Target, the sulfur reduction protein DsrE from Acholeplasmataceae (possibly one domain of it): MKVLFHIDEISKWSLLSANIKNILKENPSLSVSVVANAEAVDLFATQISLEKNVTYFVCNNALTSRKIDKTKLVSNIEITPSGVYKILLLQEEGYKYIKP

Starting nanobody, which like the target is numbered sequentially along its chain: QVQLVESGGGLVQAGGSLRLSCAASGIDSNIKFLGWYRQAPGKERELVAGIDTESGSTYYADSVKGRFTISRDNAKNTVYLQMNSLKPEDTAVYYCAALSLGSSFRLYWGQGTQVTVSS

Co-folded model of the target and the binder:
């Protein structure tokens, strides 16, 4: 089973992290991805901890419009041209959409 | 409520062009994508082209890149698909689609318009 979490608000980071930990505790073999867009991309230029074995996609359009210095982004993320298109593509791959 | 009405489909010879239109109503801030899917006989529906409503960025499937152009008239809430250099493989029912990303993932569909490309 594949799960996609969508985060577009900075204030949802703690809830997102808790949700990911809980779902992986119940089923450690899940494929889990996160797509961040809008203001939430700012998080990835701060001191945050990423969950193990989770793929994080960060929207380039949002990074550019918010003038985020990409050299300050945390390691182990994937920059995607558009977060919305990544959500559509992952849904087509069978990911179930969850927005905390 | 989101409503999508397609027009502009028809029969055209290979190498020809068609322009599809989608009149959209009920679009709100949760609608993050407007675009076109198609479904050929015996095949699954596939994403063809789209516009991110916030950034204006466009997306194209590899099979249509360079031949199809999507555009949007915000004043009329209309989305267009200009299809050039049409091939028999482009024959399908074309659906206008709107993606809502509020609390849940929801795709809204139009009724579809037939495009038939003859050799």
């Amino acid at each position: 089973m594949k799960v996609l979490f969508h985060i577009d608000e900075i204030s949802k980071w703690s809830l997102l992290s808790a949700n990911i930990k809980n779902i992986l505790k119940e089923n450690p073999s899940l494929s889990v991805s996160v797509v961040a867009n809008a203001e939430a991309v700012d998080l990835f230029a701060t001191q945050i901890s990423l969950e193990k074995n989770v793929t994080y996609f960060v929207c380039n359009n949002a990074l550019t419009s918010r003038k985020i210095d990409k050299t300050k982004l945390v390691s182990n993320i994937e920059i995607t041209p558009s977060g919305v298109y990544k959500i559509l593509l992952l849904q087509e791959e069978g990911y179930k959409y969850i927005k905390p | 409520q989101v409503q999508l009405v397609e027009s502009g489909g028809g029969l055209v010879q290979a190498g020809g062009s068609l322009r599809l239109s989608c009149a959209a109503s009920g679009i709100d801030s949760n609608i993050k994508f407007l675009g076109w899917y198609r479904q050929a006989p015996g095949k699954e529906r596939e994403l063809v082209a789209g516009i991110d409503t916030e950034s204006g960025s466009t997306y194209y499937a590899d099979s249509v890149k360079g031949r199809f152009t999507i555009s949007r008239d915000n004043a009329k809430n209309t989305v267009y698909l200009q299809m050039n250099s049409l091939k028999p493989e482009d024959t399908a029912v074309y659906y206008c689609a709107a993606l809502s990303l509020g609390s849940s993932f929801r795709l809204y569909w139009g009724q579809g318009t037939q495009v038939t490309v003859s050799s």

The site combined a largely hydrophobic helical stretch of the target (V84, Y85, I87, L88 and Q91) with the strand residues H6 and Y97 and the polar N61, S82 and K99. All structures and binding effects described here were predicted by computation rather than measured.

In the starting model, the nanobody's CDR1 placed K32 against target V84, and F33 against Y85 and L88. In CDR2, D52 and S57 hydrogen-bonded to target S82 and N61 respectively, while S55 rested on N61 and Y59 on Y85. CDR3 supplied L99, L101 and F105 to the hydrophobic surface, and its G102 backbone bonded to target K99. Each variant was compared with the parent sequence, meaning the best design up to that point.

The CDR2 mutation D52M was predicted to diminish binding sharply. The aspartate had hydrogen-bonded to target S82, whereas the methionine variant could not be placed on the target with confidence. A nonpolar side chain was presumably a poor partner for the serine hydroxyl.

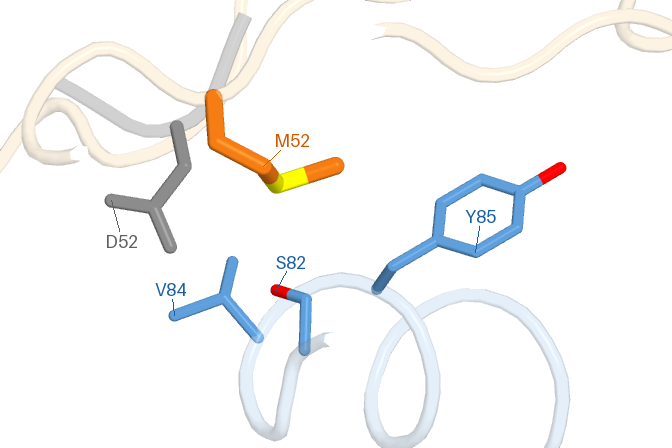
D52M near target S82, V84 and Y85, with the old side chain in gray, the new one in orange and target residues in blue. Only one of the repeated predictions is pictured each time, with dashes for its possible hydrogen bonds; a bond that most other predictions lack is treated as absent in the text.

With L101W in CDR3, predicted affinity was far lower. The leucine had nestled among target H6, V84, I87 and Y97, and no reliable complex emerged with tryptophan, whose indole may have been too large for that space.

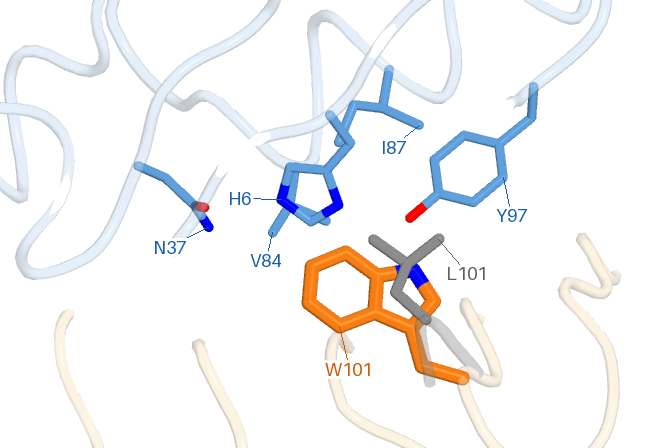
L101W among target H6, N37, V84, I87 and Y97.

S103D, also in CDR3, scored level with the parent sequence. The serine had only grazed target K99, and the aspartate formed no lasting contact, so the added charge apparently found no partner. Binder Y59 picked up a contact with target P81, without evident benefit.

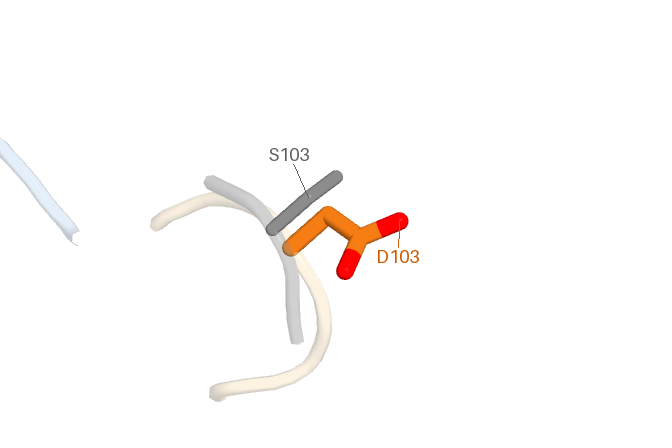
S103D, with no target residue near enough to be drawn.

L101I was expected to hurt binding severely. The leucine's fit against target H6, V84, I87 and Y97 gave way to an uncertain binding mode. Isoleucine is the same size but branches closer to the backbone, which suggested that shape mattered here as well as hydrophobicity.

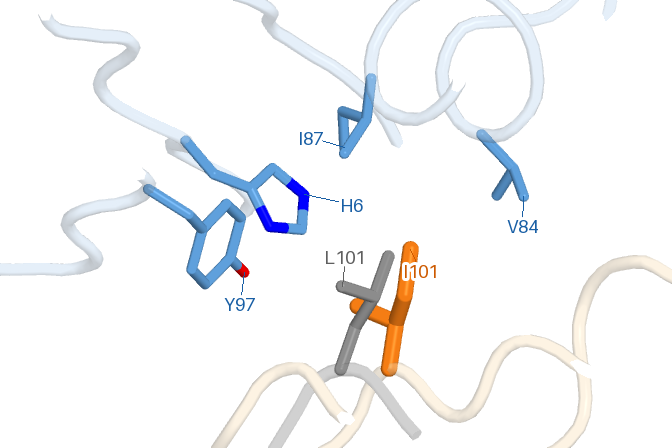
L101I beside target H6, V84, I87 and Y97.

S57G in CDR2 was predicted to boost binding and became the new parent sequence. The serine's hydrogen bond to target N61 disappeared, and the glycine made no stable contact in its place. The contacts did not explain the gain, although glycine may have let the loop settle more comfortably.

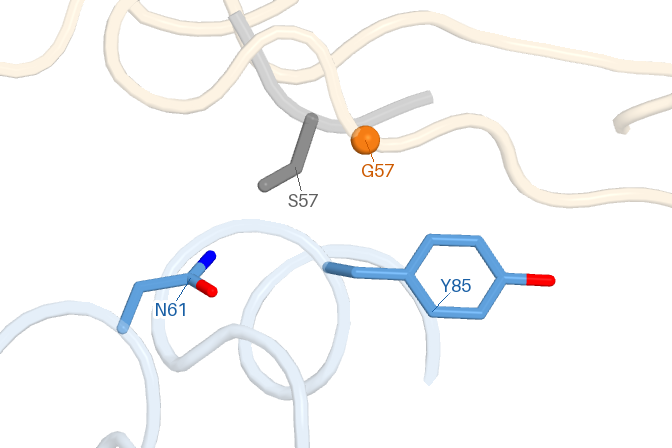
S57G near target N61 and Y85.

The CDR1 variant F33E scored far below the parent sequence. The phenyl ring had covered target V84, Y85 and L88, and with glutamate the model found no dependable arrangement. Burying a charge against this nonpolar patch was probably too costly.

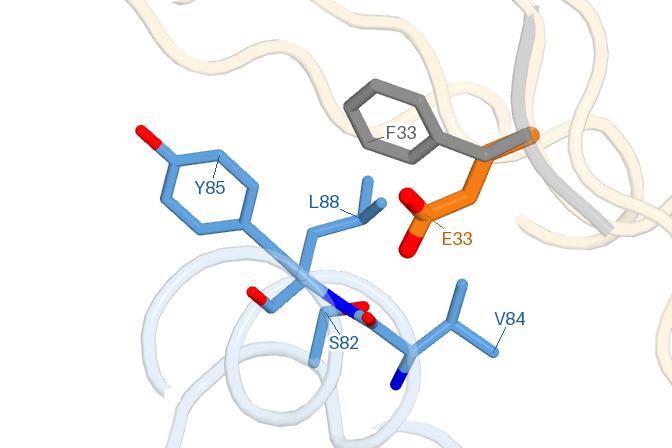
F33E laid onto the earlier design's pose, with target S82, V84, Y85 and L88.

Combining K32I in CDR1 with F105I in CDR3 lowered predicted affinity greatly. K32 had leaned on target V84, and F105 had spanned I87, L88, Q91 and Y97, but the double mutant had no convincing placement. Loss of the broad aromatic ring was a plausible cause, though the two mutations could not be separated.

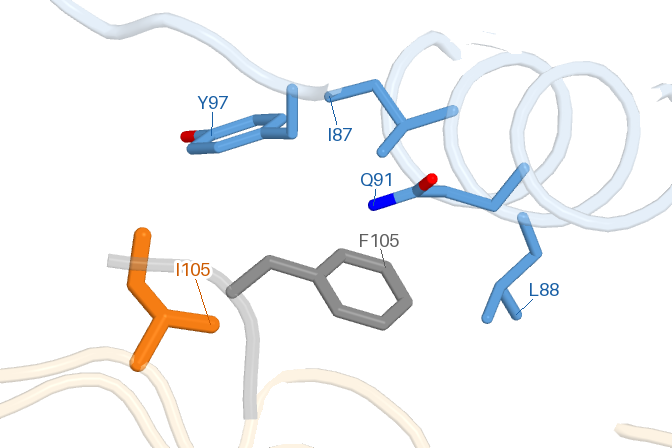
F105I laid onto the earlier design's pose, with target I87, L88, Q91 and Y97.

F33M and Y59F together raised predicted affinity substantially, and both were carried forward. Position 33 withdrew from target Y85 and L88 and kept only V84, while position 59 shifted from S82 and Y85 to V84, Y85 and L88. The ring, now without its hydroxyl, thus seemed to take over the hydrophobic surface that the slimmer methionine had vacated. The pair gained despite losing the contact of binder K32 with V84 and the hydrogen bonds of D52 to S82 and S55 to N61. Neither mutation could be credited alone.

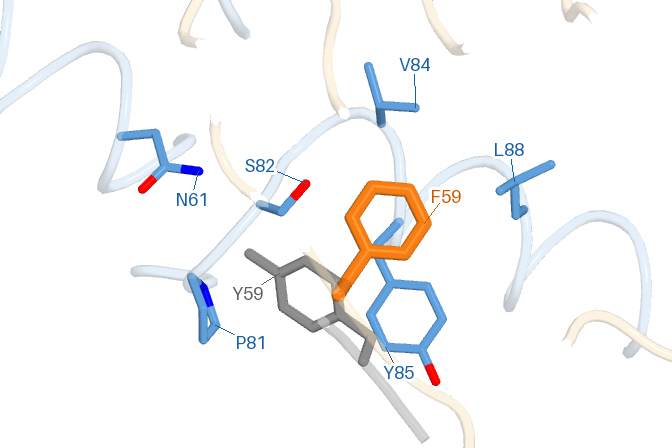
Y59F with target N61, S82, V84, Y85 and L88.

G102D in CDR3 was expected to hurt binding. In this parent the glycine lay at the fringe of target Y97 and K99. The aspartate merely brushed K99, forming no salt bridge, and the binder's framework residue L47 lost its contact with target L88. A side chain here may have disturbed a loop conformation that glycine allowed.

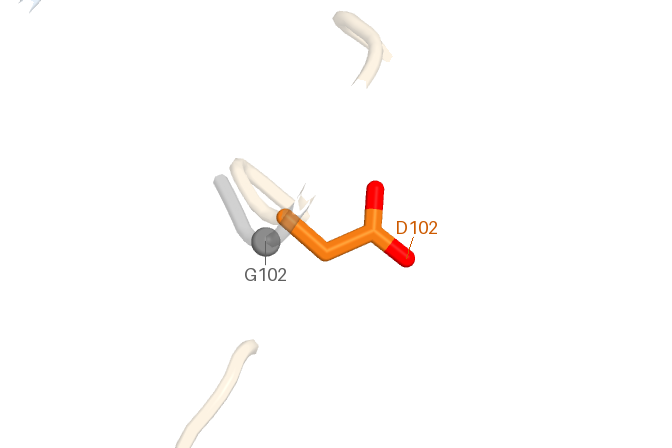
G102D, with no target residue close enough to show.

Predicted affinity fell steeply with F105D. The phenylalanine had lain across target I87, L88, Q91 and Y97, and the aspartate variant yielded no trustworthy complex. A short, charged side chain would be expected to leave this mostly nonpolar surface uncovered.

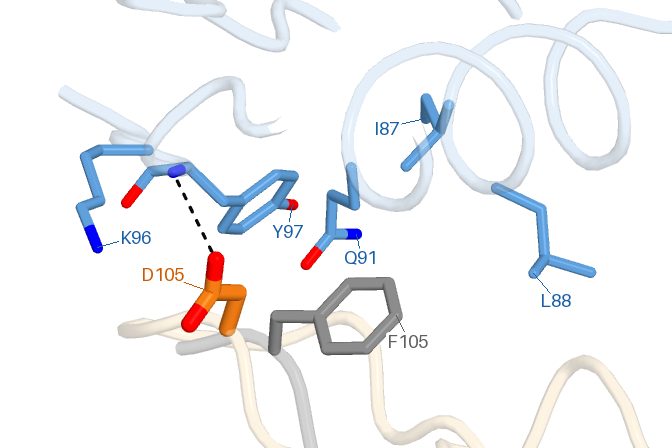
F105D facing target I87, L88, Q91, K96 and Y97.

D52G scored well below the parent sequence. By this stage the aspartate only skimmed target V84, yet with glycine that contact vanished, as did those of binder L47 with L88 and F59 with V84. The side chain may therefore have helped to position its neighbors, a role that its own slight contact concealed.

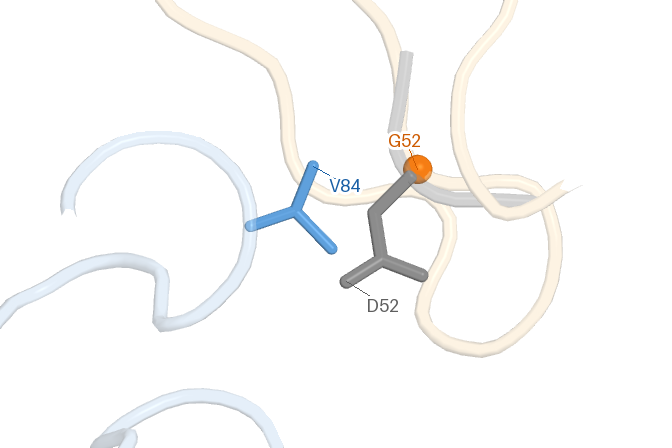
D52G next to target V84.

The pair M33L and F59Y was predicted to diminish binding strongly. Leucine added target L88 to the V84 contact that methionine had made. The tyrosine stayed on Y85 but left V84 and L88, lying against S82 and hydrogen-bonding to it and to N61. Binder K32 and L101 also gained contacts with V84. These additions apparently did not make up for moving the ring off the hydrophobic patch, although the leucine may have shared the responsibility.

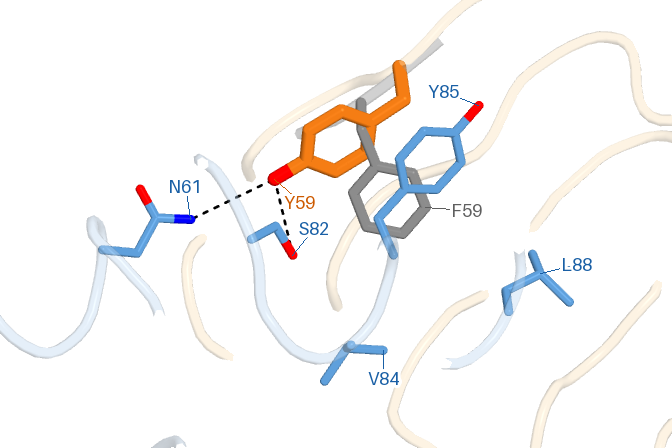
F59Y with target N61, S82, V84, Y85 and L88.

When I31F in CDR1 was paired with F59Y, predicted affinity was lower. Neither residue at position 31 engaged the target consistently. The tyrosine kept target Y85 and L88 but lost V84, while binder K32 gained V84 and L47 lost L88. This again pointed to the hydroxyl as unfavorable, though an indirect effect of I31F could not be excluded.

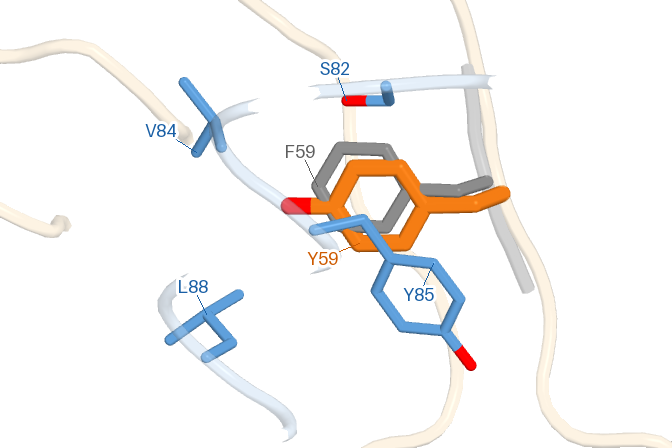
F59Y beside target S82, V84, Y85 and L88.

The CDR3 double mutant G102L and S104P scored far below its parent. G102 had made only glancing contact with target Y97 and K99, and S104 with Y97, yet replacing them left the binding mode unresolved. Removing a glycine and adding a proline both restrict the backbone, so either might have distorted the loop carrying L101 and F105.

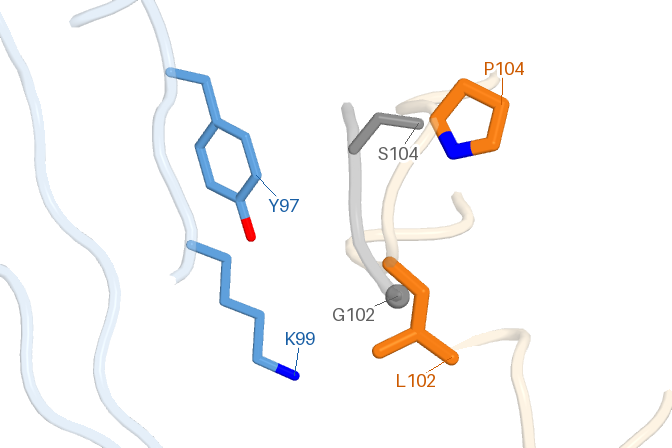
G102L and S104P near target Y97 and K99.

S103G left predicted affinity essentially unchanged, and the parent sequence was retained. The serine had skirted target K99, and the glycine did the same with Y97 and K99, while binder L47 slipped off L88. As with aspartate, position 103 appeared tolerant, probably because it lay at the edge of the interface.

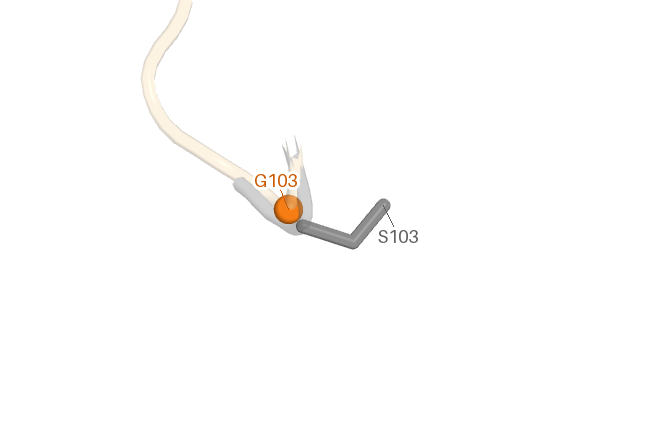
S103G, with no target residue within drawing range.

G102W was predicted to diminish binding. Despite its size, the tryptophan only grazed target K99 and gave up the glycine's faint contact with Y97. Since an acidic and an aromatic replacement had both scored lower, the position seemed to favor glycine's backbone freedom.

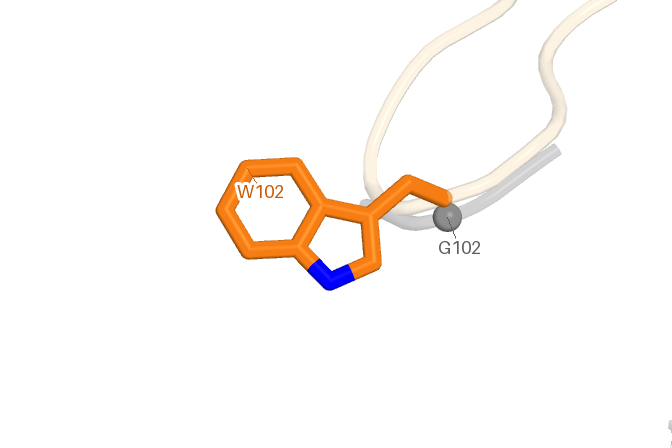
G102W, with no target residue near enough to appear.

D52E with S55T was expected to help binding, and this variant became the parent sequence. Where the aspartate had hardly reached target V84, the glutamate lay against V84 and N61 and hydrogen-bonded to both N61 and S82. Threonine turned the serine's marginal contact with N61 into firm packing. The longer acid probably bridged the gap to these polar residues, with threonine's extra methyl group filling in alongside, but their separate contributions remained unknown.

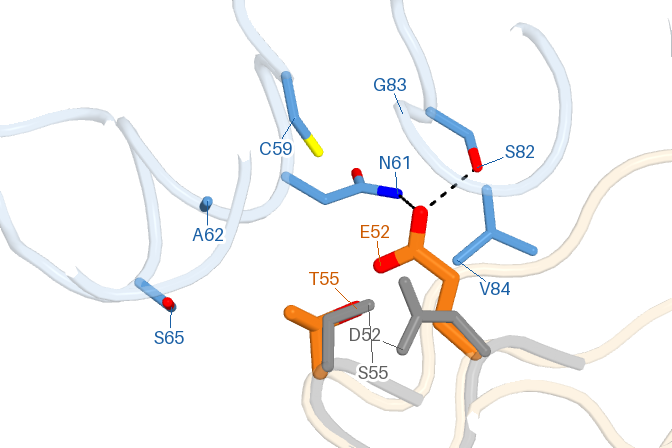
D52E and S55T with target N61, A62, S65, S82 and V84.

With L101S and S103T, predicted affinity was much lower. L101 had been seated against target H6, I87 and Y97, with a backbone hydrogen bond to K99, whereas S103 scarcely met Y97. The variant could not be positioned reliably. Given the earlier results at both positions, exchanging the leucine for a small polar residue was the likelier cause.

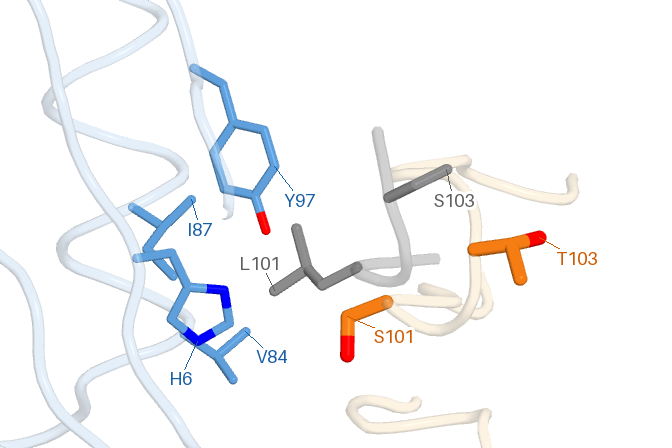
L101S and S103T with target H6, V84, I87 and Y97.

F59L in CDR2 was predicted to weaken binding markedly. The phenylalanine had reached target V84, Y85 and L88, but leucine reached only Y85. Binder M33 gained a contact with L88 as L47 lost one. Hydrophobicity alone seemed insufficient, and the breadth of the ring was probably needed to span the patch.

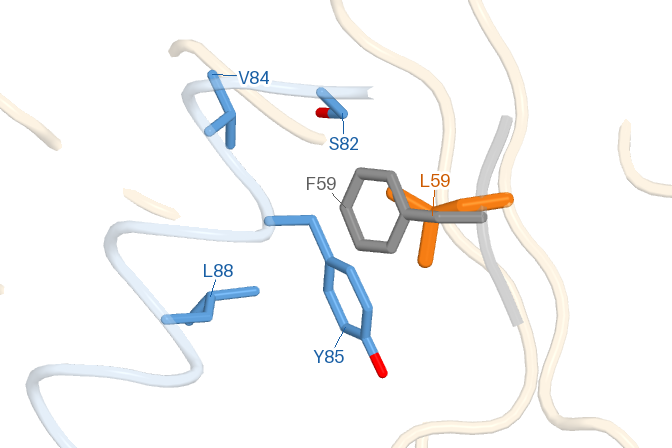
F59L near target S82, V84, Y85 and L88.

The best design overall carried F33M, D52E, S55T, S57G and Y59F. It scored far above the starting nanobody, and its interface was modelled with confidence.

Final nanobody: QVQLVESGGGLVQAGGSLRLSCAASGIDSNIKMLGWYRQAPGKERELVAGIETETGGTFYADSVKGRFTISRDNAKNTVYLQMNSLKPEDTAVYYCAALSLGSSFRLYWGQGTQVTVSS

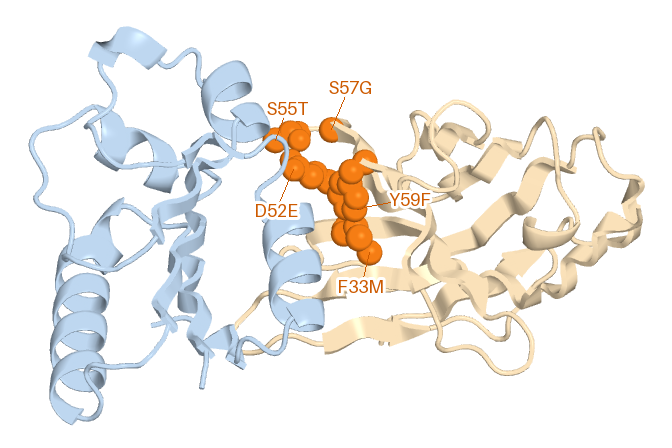
The final complex, with the target in pale blue, the binder in pale orange and the side chains that differ from the start as orange spheres.

For this target, the predictions favored closely fitted nonpolar side chains over the helix and adjoining strands. Binder L101 sat against target H6, I87 and Y97, and F105 against I87, L88, Q91 and Y97. F59 spanned target V84, Y85 and L88, supported by M33 on V84, L47 on Y85 and L88, and L99 on L88. At the polar margin, the preferred combination was glutamate at binder position 52, bonding to target N61 and S82, with threonine at 55. Glycine was favored at 57 and 102, while 103 tolerated aspartate or glycine without gain.

The predictions argued against acidic residues at binder positions 33 and 105, a bulkier or differently branched residue at 101, methionine or glycine at 52, and leucine or, less certainly, tyrosine at 59. Added hydrogen bonds accompanied higher predicted affinity when the hydrophobic patch stayed covered by the ring at 59, but not when that ring moved away to form them.